Researcher: The site on our target, GABA permease from Actinomycetes, features a helical lysine that offers both a charged tip and a long, greasy stem.

The target sequence is MTRYLVVAHETVTNPELLKQVRAVREQDREAEFVLLVPATPVRHLLFRRGDERDADVAAHKLADRARTLFAKRGVPLSDVRVGAPDPIEAIDGEVERNPGYAGFIISTLPEEKSRWLRMDLPRAVGAKYGLPVHHVVATQDYTLGDLP

The starting minibinder is SSRSGPGIYPFDRNDPEAQRAPALYNEAMALIRRGEDASALIRRLQRVLRRTKQPDAQFLINFSIRLLRRHRRRQRRAARGEPPDDDD

Predicted complex (target, then binder):
Amino acid sequence: MTRYLVVAHETVTNPELLKQVRAVREQDREAEFVLLVPATPVRHLLFRRGDERDADVAAHKLADRARTLFAKRGVPLSDVRVGAPDPIEAIDGEVERNPGYAGFIISTLPEEKSRWLRMDLPRAVGAKYGLPVHHVVATQDYTLGDLP
Amino acid sequence: SSRSGPGIYPFDRNDPEAQRAPALYNEAMALIRRGEDASALIRRLQRVLRRTKQPDAQFLINFSIRLLRRHRRRQRRAARGEPPDDDD
Repeated sequence: MTRYLVVAHETVTNPELLKQVRAVREQDREAEFVLLVPATPVRHLLFRRGDERDADVAAHKLADRARTLFAKRGVPLSDVRVGAPDPIEAIDGEVERNPGYAGFIISTLPEEKSRWLRMDLPRAVGAKYGLPVHHVVATQDYTLGDLP
Repeated sequence: SSRSGPGIYPFDRNDPEAQRAPALYNEAMALIRRGEDASALIRRLQRVLRRTKQPDAQFLINFSIRLLRRHRRRQRRAARGEPPDDDD
């Protein structure tokens, strides 16, 4: 049984993410997917605890939407977790608590809009863990209101 | 830097650089969690960086330095009684 850590925030409902998850599942029929939603404040990567409640509430709403969407699309998540506001800390904490991930699927907005991509999060994860990282970029013209 | 697709693995799992860079990253994160001063570790990582040849190891050491510098800036602002900057 192979587990993949899916990391996303506002792009969790983007169809490119589901397409990538399906592609991994087609290549590995034993694949399981755990979704990690870091409680990242939309405006800033280095969230302070003072902003924690609003960012935490938003992350939990996204997590609930993602669980429903992935189940409806035939790729049920084996678990969904909300993590620390800093995405690299959230990933590190998850991997520490639950070792044995086979790889990562990291979803971001395009570079001009993504704080995660501007910090080069996918490369940092790949360099630290030495594991495959599938980086998914949401399209610039796509809005949350247009998602299925 | 790669914008899509799988990440780049270190060349050899037995390569000291492939093992050292993640260990230095963990040391940086532990220092940050403890709230300690980052200046000495930044200088040490800069020295290690100059001798590092593997691109992914170079990247991770630079990434660790950026995290440590950000931590030091946040500590300085807190010591002055200033709120965190939205751009931090």

Modeller: That is target Lys128. The binder's first and third helices meet around it, while a binder strand pairs with target Val133. Every structure and binding effect here, however believable, is computed rather than measured.

Researcher: What does the binder mutant Tyr9→Asn/Arg70→Trp do?

Modeller: Predicted affinity falls, so the start remains the running best. Tyr9, on the strand, lies against target Leu131 and Pro132, while Arg70 only grazes target Asp86. The mutant has no reliable pose. Lost aromatic packing is a plausible cause, but either edit could be responsible.

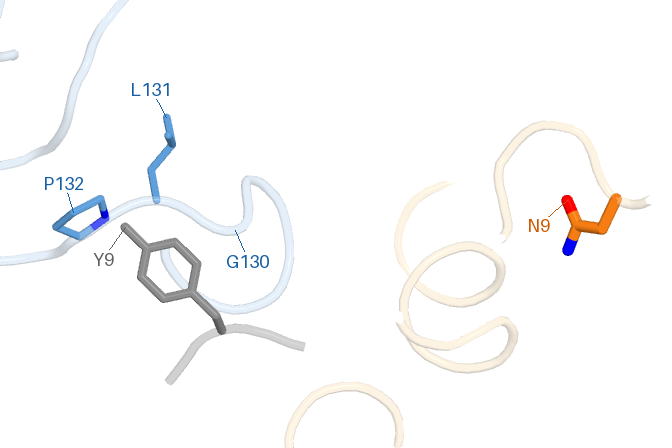
Tyr9→Asn on the earlier pose near target Leu131 and Pro132, with the old side chain gray, the new orange and target residues blue. Dashes in these pictures mark polar contacts in a single prediction; the discussion ignores those that don't recur across predictions.

Researcher: And Leu60→Phe/Phe63→Leu, in the third helix?

Modeller: Predicted affinity is far lower. Leu60 normally rests on target Ala127 and Lys128, and Phe63 on target Met119 and Ala124. The swap keeps the composition yet leaves no dependable pose, suggesting that shape matters as well as greasiness.

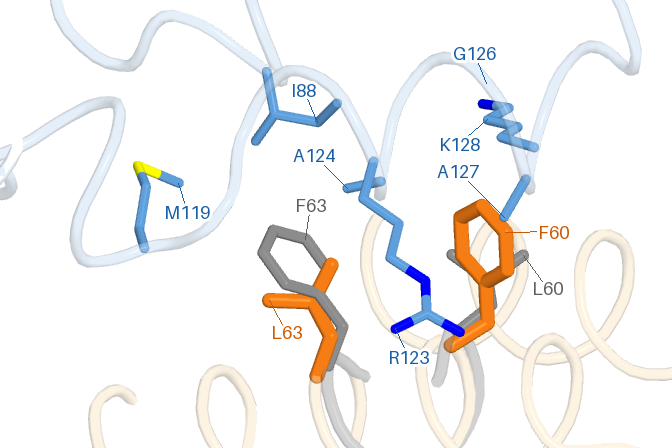
Leu60→Phe/Phe63→Leu on the earlier pose, near target Met119, Ala124, Ala127 and Lys128.

Researcher: What about Ser2→Arg/Asn26→Asp?

Modeller: This mutant is predicted to bind more tightly and becomes the running best. In the first helix, Asn26's hydrogen bond to target Lys128 becomes a salt bridge. That charge pairing is the likelier contributor, since position 2 makes no lasting contact either way.

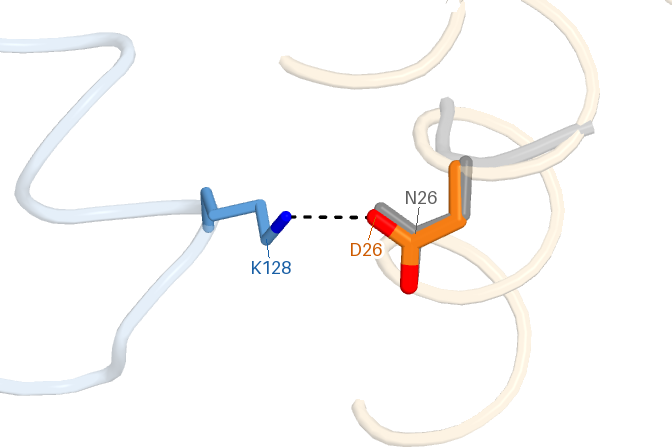
Asn26→Asp beside target Lys128.

Researcher: How does Ile8→Arg/Arg66→Ala fare?

Modeller: Predicted affinity is about the same, so neither edit stays. The pose shifts, and position 8, previously in glancing contact, forms a backbone hydrogen bond with target Val133. Ala66 gives up a salt bridge to target Asp120, so gain and loss may cancel.

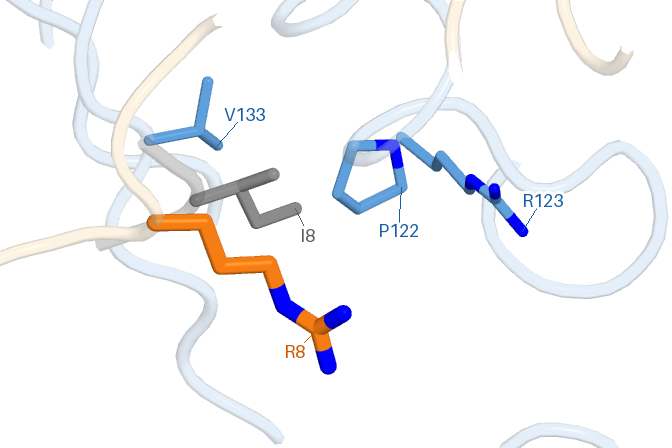
Ile8→Arg near target Pro122, Arg123 and Val133.

Researcher: And Leu60→Ser/Asp85→Gly?

Modeller: Predicted affinity falls sharply, and the binder cannot be placed with confidence. Asp85, in the tail, has no stable contact to lose. Suspicion falls on serine, probably too small and polar to replace leucine against target Ala127 and Lys128.

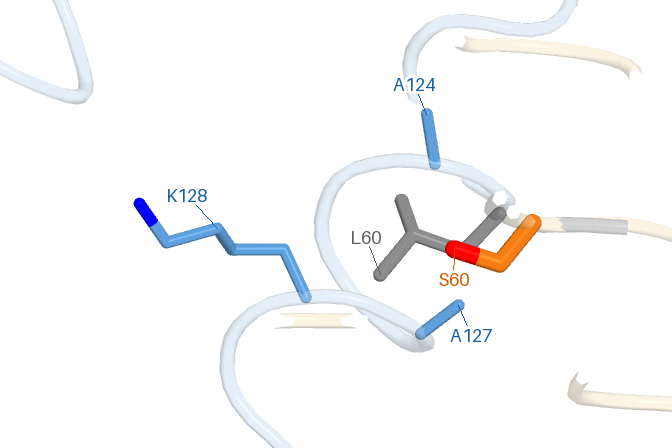
Leu60→Ser on the earlier pose, near target Ala124, Ala127 and Lys128.

Researcher: What happens with the loop edits Pro10→Arg/Lys53→Arg?

Modeller: Predicted affinity hardly moves, and the running best stands. Pro10's packing against target Gly130 gives way to a light touch on target Pro132, while position 53 stays uninvolved. The strand gains a backbone bond from Gly7 to target His135, and Ile8 settles against target Pro132 and His134, without evident net benefit.

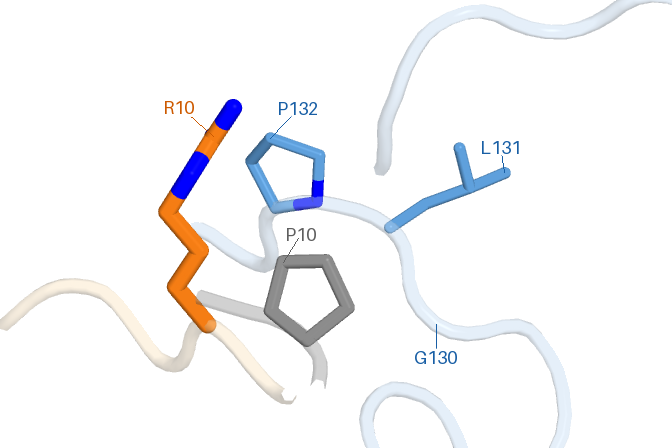
Pro10→Arg near target Gly130, Leu131 and Pro132.

Researcher: And Pro10→Arg/Leu45→Phe?

Modeller: Predicted affinity rises, and both edits are kept. Arg10 again brushes target Pro132, and the strand again engages target His134 and His135. Tyr9 also gains target Pro122, while Met29 loses its packing against target Glu89. Phe45, in the second helix, has no steady target contact. Comparison with the previous mutant suggests that it helps indirectly, perhaps through the binder's own packing.

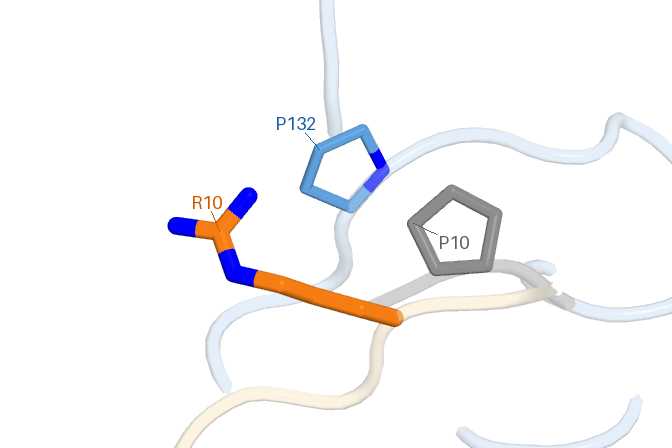
Pro10→Arg near target Pro132, with the old binder laid onto the new pose.

Researcher: What of Ile8→Ala/Arg66→Thr?

Modeller: It is predicted to bind more weakly. Alanine only skims target His134, where isoleucine packs. Threonine loses both of Arg66's links, the salt bridge to target Asp120 and a hydrogen bond to the backbone of target Met119. Both replacements seem too short.

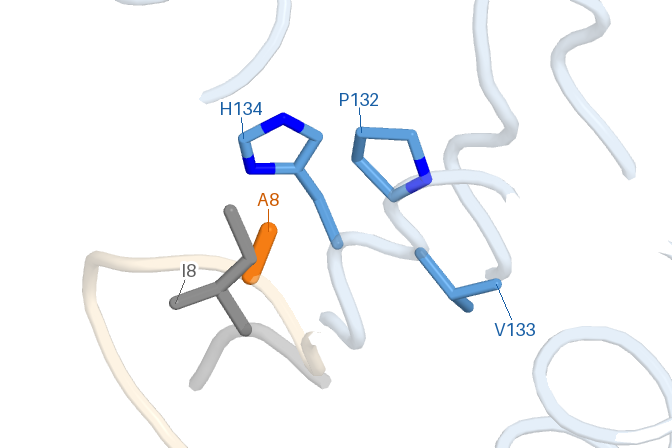
Ile8→Ala near target Pro132, Val133 and His134.

Researcher: And Pro22→Ala/Met29→Arg, in the first helix?

Modeller: The pair is predicted to stabilize the complex and is carried forward. Met29 hardly reaches the target's acidic Glu89 and Asp92, whereas Arg29 forms a salt bridge with Asp92 and lies against target Ile88. Ala22 eases off target Lys128, and binder Phe11 gains target Gly130. Arginine's reach and charge may help, as may alanine's preference for helices.

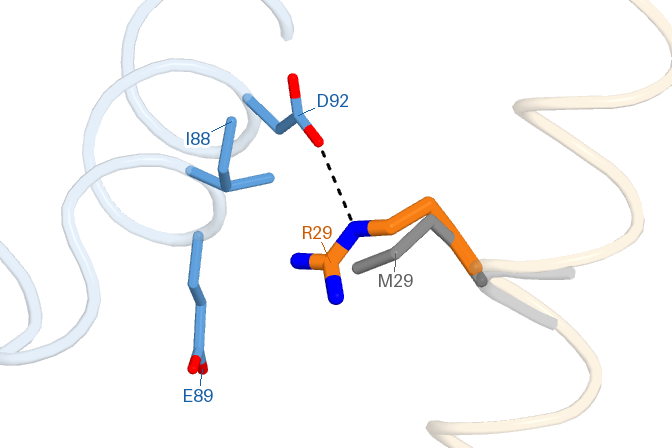
Met29→Arg near target Ile88, Glu89 and Asp92.

Researcher: How about Asn14→Asp/Ala18→Leu?

Modeller: Predicted affinity is higher, making this the running best. Leu18, in the first helix, reaches target Ala127, which alanine does not. Position 14 stays out of steady contact, and binder Asp87 loses a salt bridge to target Arg115. The added hydrophobic packing plausibly outweighs that loss.

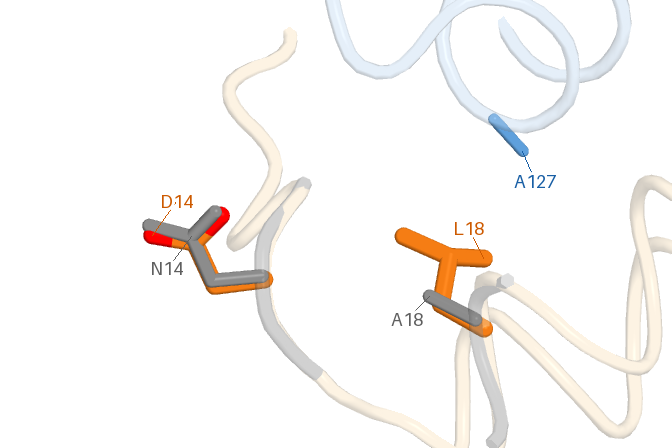
Asn14→Asp/Ala18→Leu with target Ala127.

Researcher: What does Phe11→Trp/Arg13→Asn do in the loop after the strand?

Modeller: Predicted affinity falls steeply. Phe11 covers target Gly126, Ala127 and Gly130. Tryptophan adds packing on target Arg123 and Leu131, and both new residues hydrogen-bond to the target's backbone, Asn13 at the Gly130 that Arg13 already touches. Binder Arg66 loses its bridge to target Asp120, but the contacts do not readily explain so large a fall.

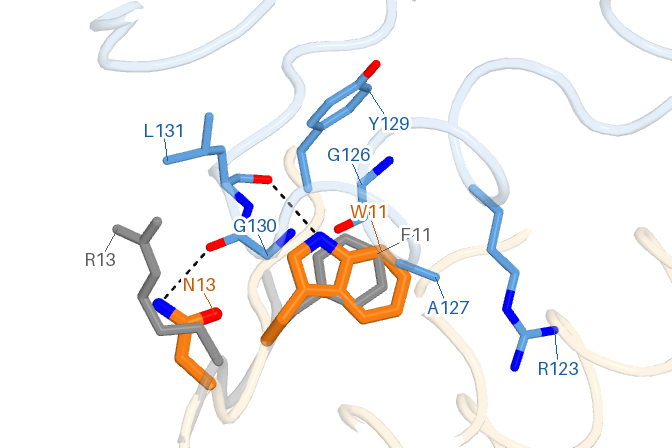
Phe11→Trp/Arg13→Asn near target Gly126, Ala127, Gly130 and Leu131.

Researcher: And Gly5→Phe/Ala22→Glu?

Modeller: Predicted affinity is lower. Position 5 trades a faint contact with target His135 for one with target Val137. Glu22 leans on target Lys128 without forming a salt bridge. An unpaired charge might be costly there, but the cause is unclear.

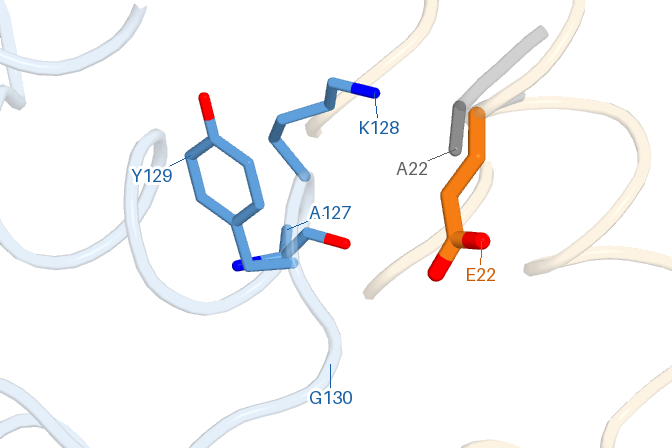
Ala22→Glu near target Ala127, Lys128 and Tyr129.

Researcher: What about Arg29→Val/Leu60→Tyr?

Modeller: This is predicted to destabilize the complex greatly, and no trustworthy pose emerges. Valine cannot reproduce Arg29's bridge to target Asp92, and tyrosine may be too bulky against target Ala127 and Lys128. Phenylalanine, serine and tyrosine at position 60 all accompany large losses, though always alongside another edit.

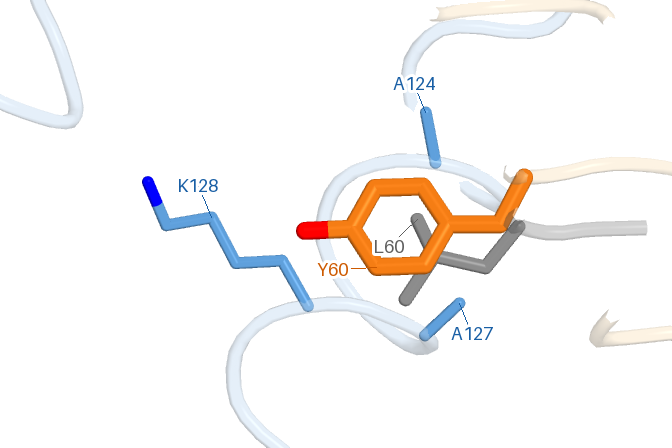
Leu60→Tyr near target Ala124, Ala127 and Lys128.

Researcher: And Phe11→Leu/Phe59→Leu?

Modeller: The mutant is predicted to bind far more weakly. Leu11 keeps target Ala127 but loses Gly126 and Gly130, whose exposed backbone probably suits a flat ring. Leu59 still meets target Asp120, Arg123 and Ala124, though with a smaller side chain. New packing by binder Arg10 and Tyr25 does not compensate.

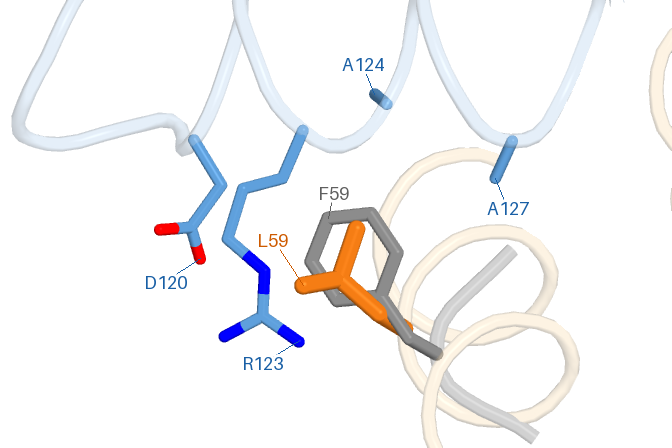
Phe59→Leu near target Asp120, Arg123 and Ala124.

Researcher: How does Phe11→Leu/Arg66→Leu compare with the running best?

Modeller: Predicted affinity is again much lower. Leu11 loses the same glycines, Leu66 drops the polar links to target Met119 and Asp120, and Leu18 leaves target Ala127. Binder Arg10, Tyr25 and Arg29 gain packing, to no avail. The shared edit points toward Phe11 without isolating it.

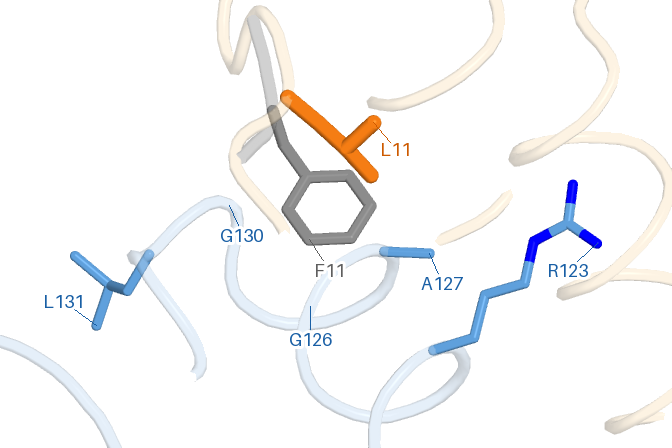
Phe11→Leu near target Gly126, Ala127 and Gly130.

Researcher: And Ser4→Arg/Ala22→Leu?

Modeller: Predicted affinity falls a long way, with no convincing pose. Ser4 only brushes target Glu111 and Leu117, as Ala22 does target Lys128. Larger side chains might crowd these spots, but such slight contacts leave the cause open.

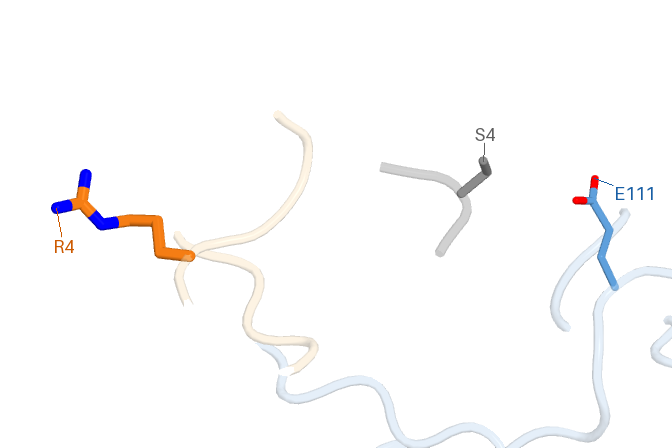
Ser4→Arg on the earlier pose, near target Glu111.

Researcher: What does Phe45→Tyr/Lys53→Arg do?

Modeller: Predicted affinity is essentially unchanged, so neither is adopted. Both edits are conservative, and neither position holds a target contact before or after.

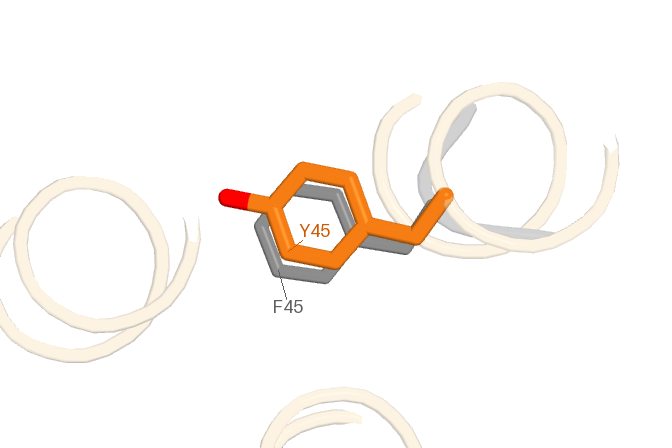
Phe45→Tyr, with no target residue close enough to draw.

Researcher: And Ser1→Asn/Arg10→Gln?

Modeller: It is predicted to bind about as tightly, and the running best stays. Position 1 remains free of steady contact, and glutamine grazes target Pro132 just as arginine does, suggesting that position 10 needs no charge.

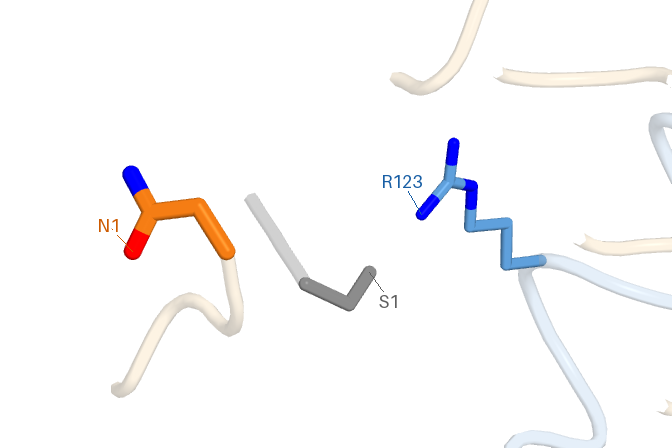
Ser1→Asn with target Arg123.

Researcher: Which design is best overall?

Modeller: The one carrying Ser2→Arg/Pro10→Arg/Asn14→Asp/Ala18→Leu/Pro22→Ala/Asn26→Asp/Met29→Arg/Leu45→Phe. Its predicted affinity is far higher than the start's, and its interface is modelled with confidence.

Its sequence is SRRSGPGIYRFDRDDPELQRAAALYDEARALIRRGEDASALIRRFQRVLRRTKQPDAQFLINFSIRLLRRHRRRQRRAARGEPPDDDD

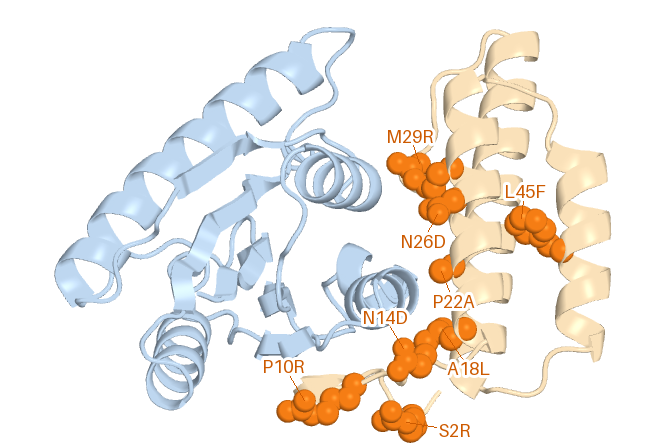
The final complex, target pale blue and binder pale orange, with side chains that differ from the start as orange spheres.

Researcher: So what does this target want from a binder?

Modeller: The predictions favor a closely fitted hydrophobic centre on the target helix bearing Ala124 and Ala127, with binder leucines at 18 and 60 and phenylalanines at 11, 59 and 63. Beside it, binder residues 7 to 9 pair with the backbone of target Val133 and His135, while Ile8 and Tyr9 add packing.

Around that centre they favor complementary charges. Binder Asp26 and Asp56 meet target Lys128 and Arg123. Binder Arg29, Arg66 and Arg70 meet target Asp92, Asp120 and Asp86, and the binder's own Asp86 meets target Arg115. Binder Tyr25 spans target Asp92 and Lys128.

Because the edits come in pairs, individual preferences are inferences. Still, the predictions argue against resizing Leu60 or Phe11, stripping the ring from Tyr9, enlarging Ala22, or giving up the arginine salt bridges without a compensating gain.